The binder covers a stretch of strands and loops on a NUMOD4 domain-containing protein from Prevotellaceae. This surface combines nonpolar and aromatic side chains with polar and positively charged ones. All structures and binding effects described here are computed rather than measured, so they may be mistaken.

Target sequence: MEEIWKEIKGYEGYYAISNKGRIKSLERIQRNGHRCQERILLLQPNKKNGHLQILLHKDMTYKMFYLKRLVAEHFVDNPNPSEFKQVRQIDEDKTNCRADNLEWVDKVTRKKIIDWDYHYYG

Starting binder, a 70-residue minibinder: QLDDIAQILSDGIGPAMDPESARVPTRFLRRLMREQGIKELKSEDLREVIKDAEDPDDALQRIFRFILSQ

Structure prediction before any mutation:
């Protein structure tokens, strides 16, 4: 799959995202006059849930996003946006946010969840 | 330790970030820590995390990743 880059909606001039699940900060002059160089952001799984989350910031506003959703919003056609509002990783690897591994679904199906509280019957 | 994140960012980046500008990302980071169940981070760890940061945005991204990894 050839890598394609798009500027992130709402963050044009600040960040771009690729269909391979990469994020880069774009070269720009910051408010303090310092030059911000183009830099591929390192990705860190959230230890509590295993998903890749990223921080985007502009104009003193700081927002956290799930990488899979950002990739899907830019590179994956949604055949039914009114019903399909969730993003699923096809290979079930939470760290694989490549566009060809993402699909829009109506809900995320839980797999093989064993919960002692739900399975206990006196 | 948490209350001086703004000071750590200001000290670690030097003249690139003044203390008042550092307070806004500090509030965001405190909320993130609460969501992660983190009560406290050592200032020495935060200083080590950002010591080689190239600019204030890089420093903030390094702290963000550090918090997610805890």
């Amino acid at each position: 799959m050839e890598e394609i880059w798009k500027e992130i909606k709402g963050y044009e001039g600040y960040y771009a995202i690729s269909n391979k699940g990469r994020i880069k900060s774009l070269e720009r002059i910051q408010r303090n006059g310092h030059r911000c160089q183009e830099r591929i952001l390192l990705l860190q799984p959230n230890k509590k849930n295993g998903h890749l989350q990223i921080l985007l910031h502009k104009d003193m506003t700081y927002k956290m996003f799930y990488l899979k959703r950002l990739v899907a919003e830019h590179f994956v056609d949604n055949p039914n946006p009114s019903e399909f509002k969730q993003v699923r990783q096809i290979d079930e690897d939470k760290t694989n946010c490549r566009a060809d591994n993402l699909e829009w679904v109506d809900k995320v199906t839980r797999k093989k969840i064993i919960d002692w509280d739900y399975h206990y019957y006196g | 330790q948490l209350d001086d994140i703004a000071q750590i960012l200001s000290d670690g980046i030097g003249p690139a970030m003044d203390p008042e500008s550092a307070r806004v990302p500090t509030r965001f980071l405190r909320r993130l820590m609460r969501e992660q169940g983190i009560k406290e981070l050592k200032s020495e760890d935060l200083r080590e995390v950002i010591k080689d940061a190239e600019d204030p945005d890089d420093a903030l991204q390094r702290i963000f990743r550090f918090i997610l990894s805890q």

At the start, binder helix 2 rests against target L55, M60, Y62 and M64. Helix 4 runs along target Q53, I54 and L55 toward the loop holding Q44, N46 and K47, while the binder's E54, D55 and D57 form salt bridges with target R39. Each design is made from, and compared with, the template, meaning the best design so far.

Problem. What does A16K+R65E, in a binder loop and helix 4, do?

Solution. The pair is predicted to diminish binding greatly. A16 had a backbone hydrogen bond to target N32 and leaned on H34, whereas lysine finds no stable partner. The charge reversal at 65 trades packing on target L42 and Q44 for contact with L43 and a hydrogen bond to the Q44 backbone. The binder shifts, and either substitution could be responsible.

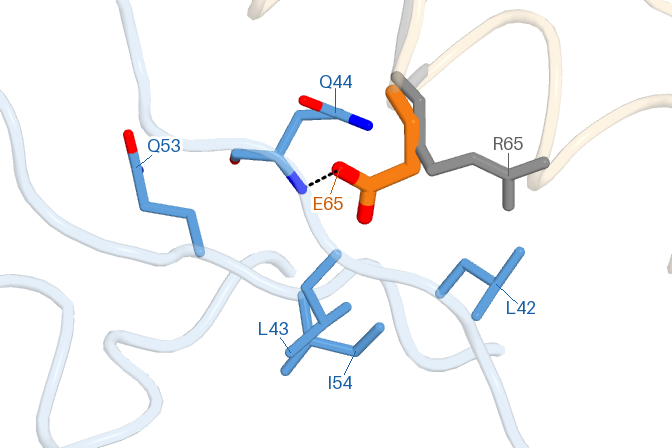
R65E near target L42, L43 and Q44, with the old side chain gray, the new one orange and target residues blue. Each close-up shows one of several predicted models, with close polar atoms joined by dashes; the text goes by what most predictions agree on, which may be fewer bonds.

Problem. How does D57E+R65Q, both in helix 4, compare?

Solution. Predicted binding is essentially unchanged. The longer acid at 57 keeps its hydrogen bonds to target Y15 and H57 and switches its salt bridge from R39 to R28. Q65 bonds to the backbone of target Q44 and Q53, while helix 2 loses some packing. Gains and losses may cancel, and the template stays.

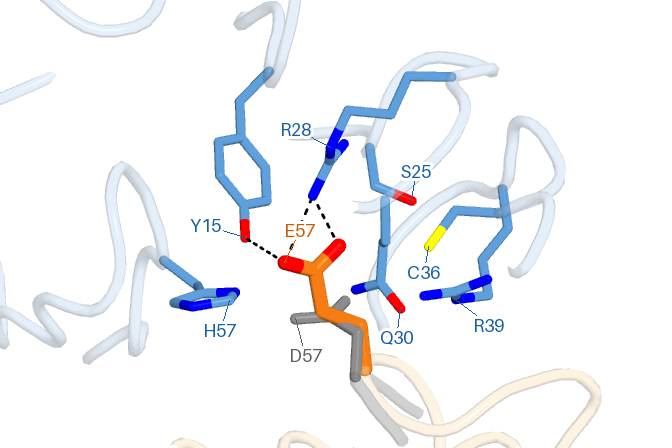
D57E among target Y15, R28, R39 and H57.

Problem. What follows from R65K alone?

Solution. This is predicted to diminish binding sharply. Arginine lay against target L42 and Q44, but with lysine the binder cannot be placed reliably. Positive charge is apparently not enough. Arginine's broad, hydrogen-bonding tip may matter, though an uncertain structure cannot show how.

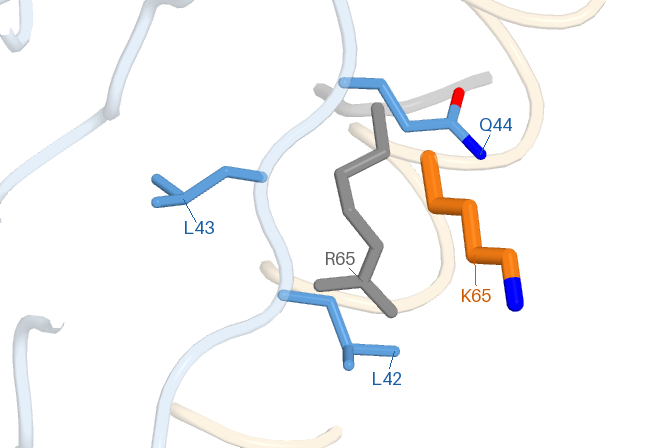
R65K beside target L42, L43 and Q44.

Problem. What is the effect of S21D in helix 2?

Solution. Binding is expected to stay level. Serine only grazes target M60, and aspartate only grazes R31. The new negative charge forms no salt bridge, which probably explains why it adds nothing.

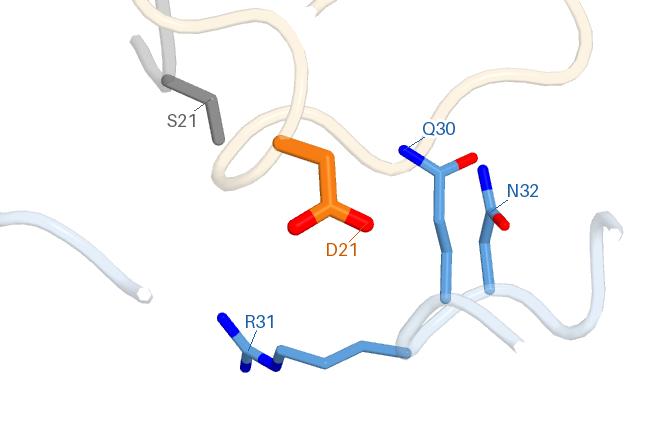
S21D near target Q30, R31 and N32, with the old binder laid onto the new pose.

Problem. How does E35D, further along helix 2, fare?

Solution. It makes little difference to predicted binding. Glutamate brushes target K48 and M64, and the shorter aspartate brushes only K48. Neither acid is close enough for a steady interaction.

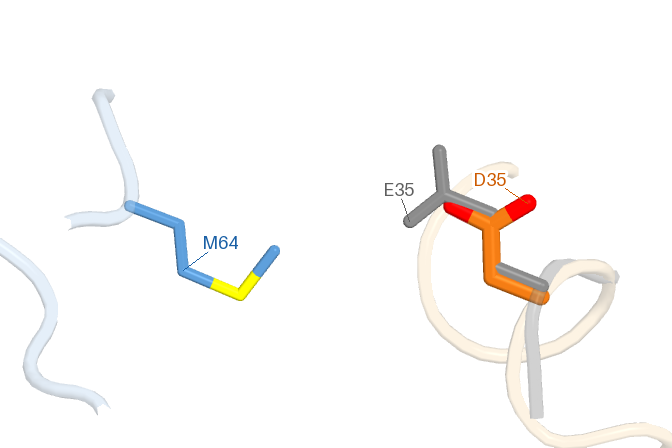
E35D near target M64.

Problem. What happens with P25A in helix 2?

Solution. It is predicted to boost binding, and this design becomes the template. Both proline and alanine sit against target Y62, so the contacts alone do not explain the gain. Alanine is small and restores the backbone NH that proline lacks, which may let the helix settle better against the aromatic ring.

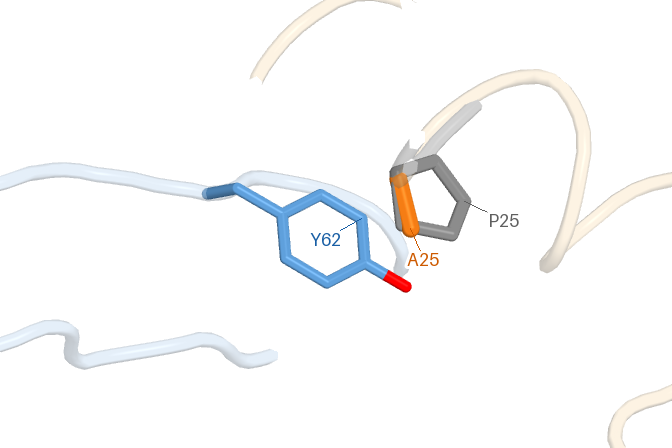
P25A against target Y62.

Problem. What does E20A, early in helix 2, do to this template?

Solution. Predicted binding holds steady. Glutamate rests on target M60, which alanine hardly reaches. That contact, and the charge, seem dispensable.

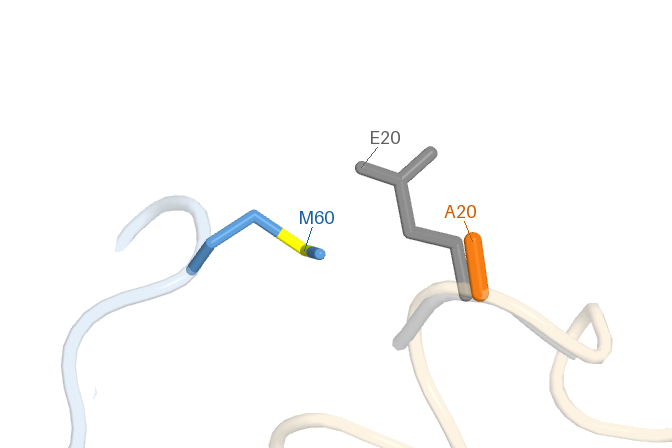
E20A beside target M60.

Problem. What comes of D55Y+R65I, in helix 4 and the loop before it?

Solution. Together they are predicted to diminish binding severely. Tyrosine lies against target C36, Q37 and R39 but gives up aspartate's salt bridge to R39. Isoleucine still meets target L42 and Q44, without arginine's polar tip. Added nonpolar surface seems a poor exchange for these charged groups, although the blame cannot be divided.

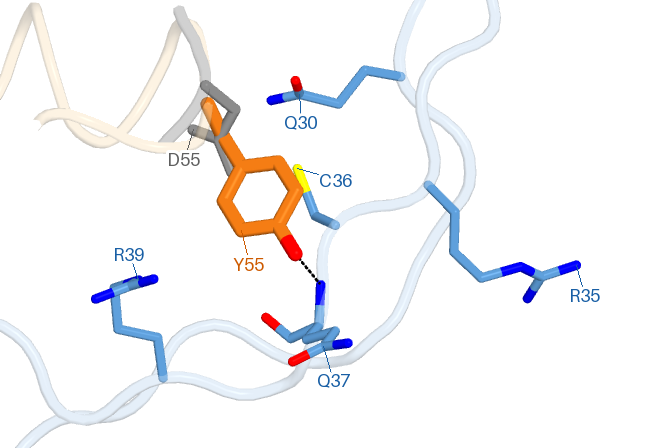
D55Y by target C36, Q37 and R39.

Problem. How does Q61F in helix 4 affect the complex?

Solution. It is predicted to diminish binding. Phenylalanine touches target Y15, L41 and L55, but it cannot make glutamine's hydrogen bond to the L55 backbone. Covering a polar group of the strand without supplying a partner may cost more than the extra packing returns.

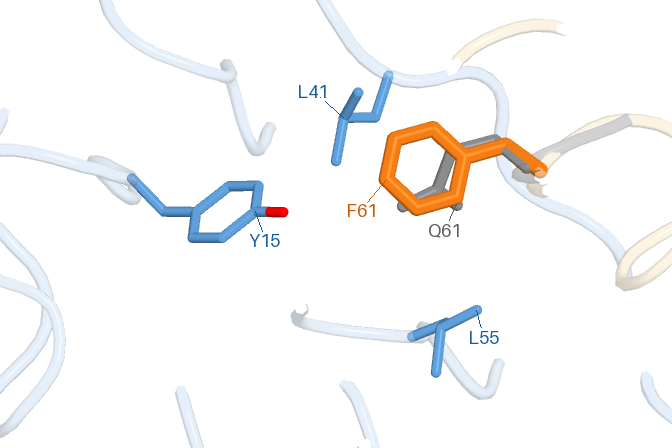
Q61F among target Y15, L41 and L55.

Problem. What does S21V+L60V, in helices 2 and 4, do?

Solution. The pair is predicted to boost binding and is carried forward in the template. Serine only skimmed the target, whereas V21 packs against target M60, a suitably nonpolar partner. At binder position 60, the shorter valine keeps target Y62 and lets go of L55. The new contact, an easier fit or both could account for the gain.

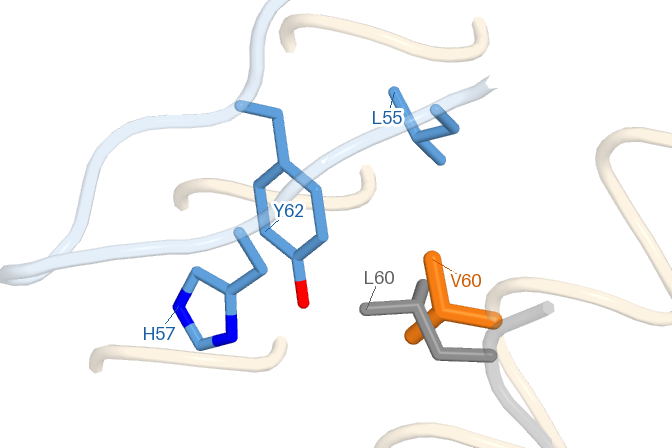
L60V near target L55, H57 and Y62.

Problem. How does V24A+D57E, also in helices 2 and 4, compare?

Solution. The predicted effect on binding is neutral. Alanine still reaches target M60 and Y62, as valine did. E57 keeps the hydrogen bond to target H57 and exchanges this template's salt bridge to R28 for a hydrogen bond to Y62. With such similar contacts there seems little to gain, and the template stays.

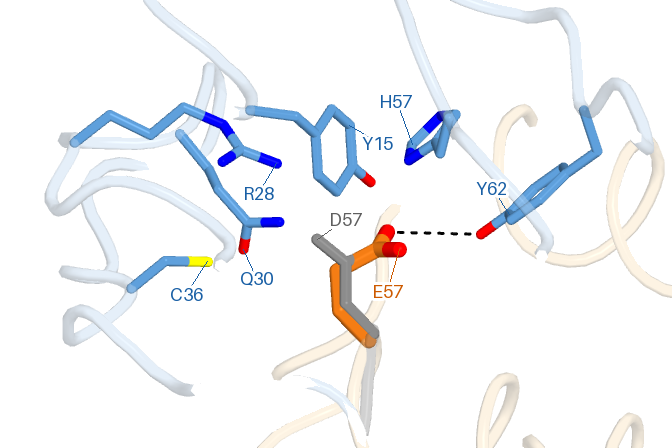
D57E among target R28, H57 and Y62.

Problem. What is the result of A25V+F28L in helix 2?

Solution. This combination is predicted to diminish binding. V25 still meets target Y62, and L28 keeps phenylalanine's partners, target L55, Y62 and M64. However, binder V24 leaves target M60, and binder A16 leaves N32 and H34. A branched side chain at 25, the missing ring at 28 or both may seat the helix less well.

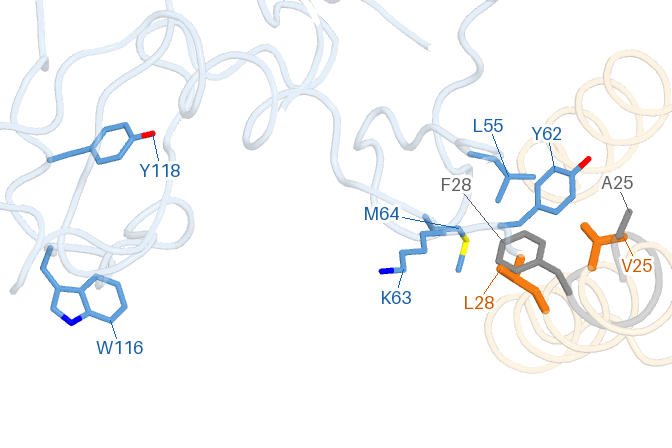
A25V and F28L facing target L55, Y62 and M64.

Problem. What does V24P+V60L, in helices 2 and 4, do?

Solution. It is predicted to diminish binding. Proline keeps only a faint touch on target M60 and Y62, where valine packed, and it may distort the helix. Leucine at 60 regains target L55, yet the pair still fares worse. Because proline comes with it, this does not show that valine at 60 caused the earlier gain.

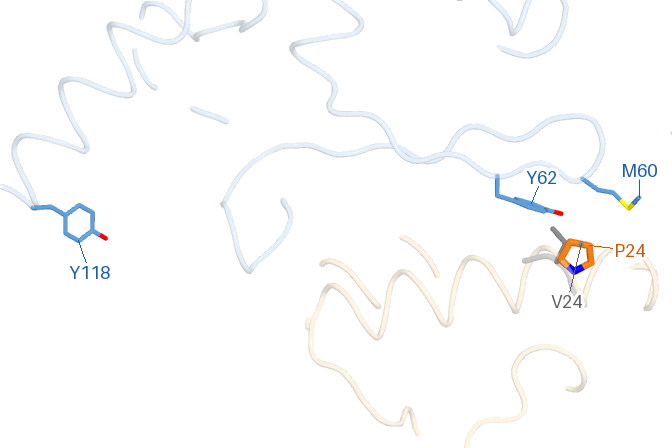
V24P near target M60 and Y62.

Problem. How does D18F+E35Y, in a loop and helix 2, fare?

Solution. Predicted binding scarcely moves. F18 settles on target N32, which aspartate only grazed, while binder A16 loses target N32 and H34. Y35 just brushes target K48, where glutamate had no lasting contact. Rings at these peripheral positions seem to find little nonpolar surface to bury.

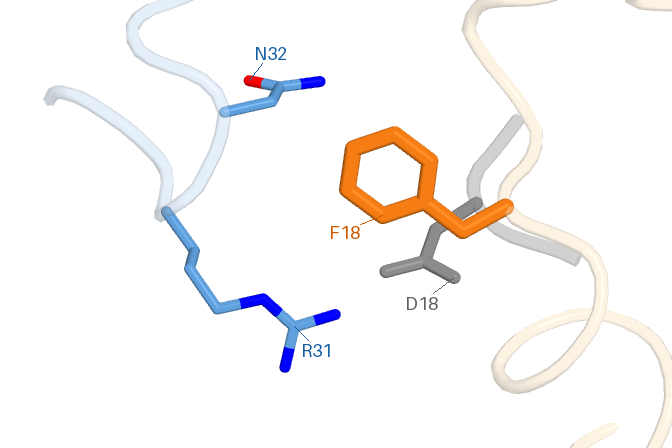
D18F beside target R31 and N32.

Problem. What follows from F64L in helix 4?

Solution. A large loss is expected: it is predicted to diminish binding strongly. Phenylalanine spans target Q53, I54, L55 and M64. Leucine keeps L55 and M64 and reaches Q44, but loses Q53 and I54. Binder Q36 and E54 also lose their bonds to target N46 and R39, suggesting that the broad ring helps position the whole binder.

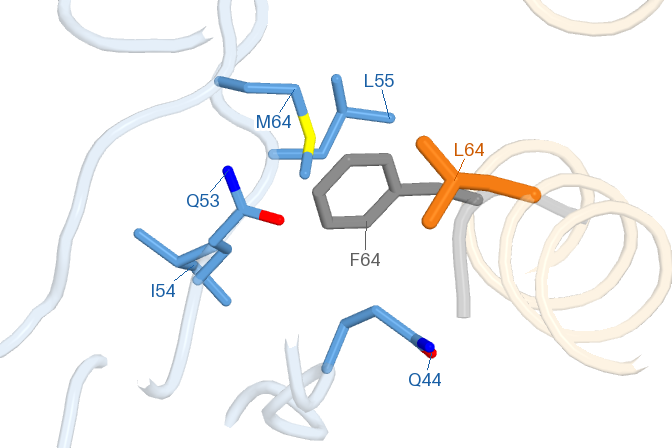
F64L against target Q53, I54, L55 and M64.

Problem. What does D57E do by itself?

Solution. It leaves predicted binding about the same. The hydrogen bond to target H57 persists, and one to Y62 again replaces the salt bridge to R28. This polar pocket apparently offers partners to an acid of either length.

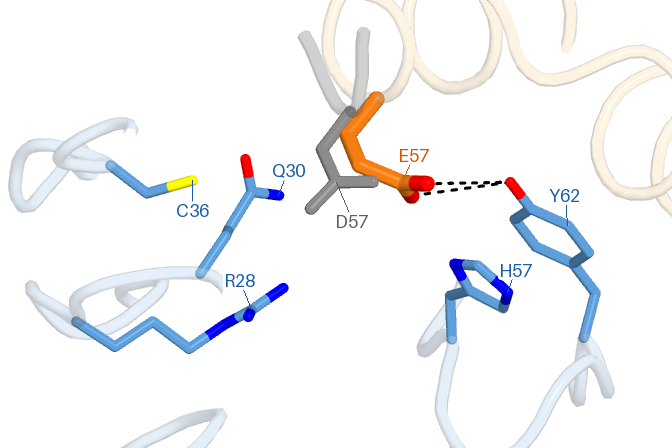
D57E near target R28, H57 and Y62.

Problem. What is the effect of L68M, near the end of helix 4?

Solution. No real change in binding is predicted. Methionine keeps leucine's contact with target N46 and adds Q44. The hydrogen bond to target K47 joins backbone to backbone, which may be why it survives the exchange.

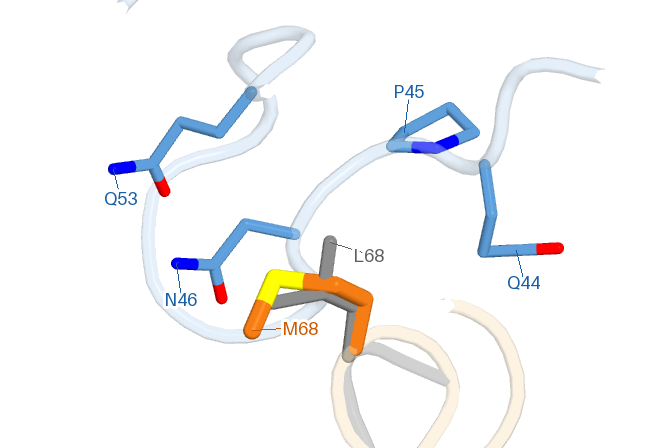
L68M beside target Q44, P45 and N46.

Problem. What happens with A25K in helix 2?

Solution. Lysine is predicted to diminish binding by a wide margin. It still contacts target Y62, as alanine did, but binder E20 loses target M60, and binder A16 loses N32 and H34. A long, charged side chain probably fits poorly here, consistent with alanine also outdoing proline.

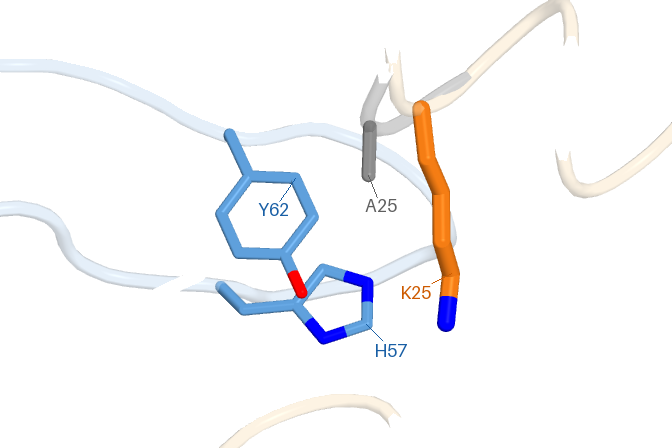
A25K near target H57 and Y62.

Problem. How does E35W+D58Q, in helices 2 and 4, compare?

Solution. Binding is predicted to remain much the same. Neither glutamate nor tryptophan at 35 holds a steady contact, and Q58 only skims target R39, against which aspartate packed. Binder A16 again loses target N32 and H34 with no net penalty, so those contacts alone are unlikely to explain the losses seen elsewhere.

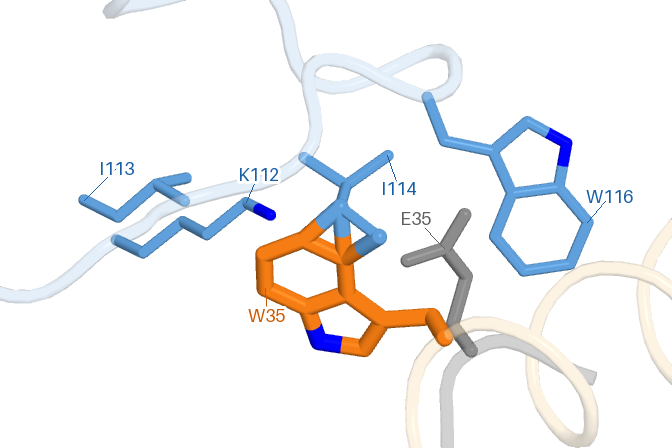
E35W with target K112, I113, I114 and W116.

The best design overall carries S21V+P25A+L60V. It is predicted to bind far better than the starting binder, with a confidently modelled interface.

Its sequence: QLDDIAQILSDGIGPAMDPEVARVATRFLRRLMREQGIKELKSEDLREVIKDAEDPDDAVQRIFRFILSQ

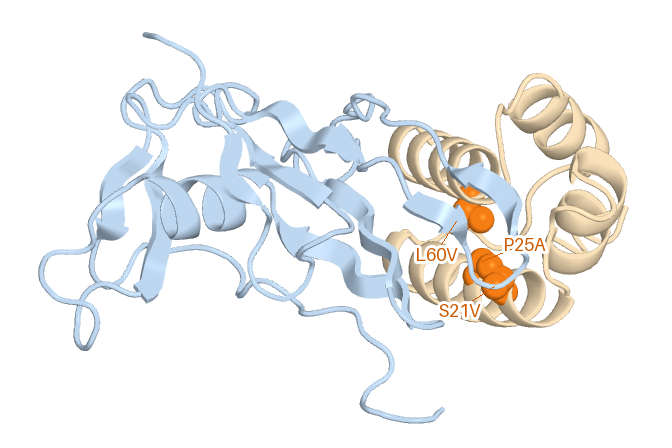
The whole final complex, with the target pale blue, the binder pale orange and the side chains that differ from the start as orange spheres.

The predictions favor a close nonpolar fit over target L55, M60, Y62 and M64. Binder F64 should keep its aromatic ring, and position 25 does best with a small alanine against target Y62. Valines at binder positions 21 and 60 are favored as a pair. F28 and a small nonpolar residue at 24 are worth retaining, although they were varied only alongside other substitutions.

Around this core, the predictions favor specific polar partners: binder Q61 for the backbone of target L55, and either acid at binder position 57 for target H57 and its neighbors. Arginine is the safest choice at 65, with glutamine tolerated alongside D57E. Keeping binder D55 paired with target R39 is prudent, though its contribution was never isolated. Binder positions 18, 20, 35, 58 and 68 accept the changes tried without a predicted benefit.

The clearest substitutions to avoid are A25K, F64L, R65K and Q61F, along with a return to proline at 25. On this surface, a side chain that keeps the same charge, stays hydrophobic or touches more residues can still lower predicted binding if it lacks the shape or hydrogen bond that suits its position.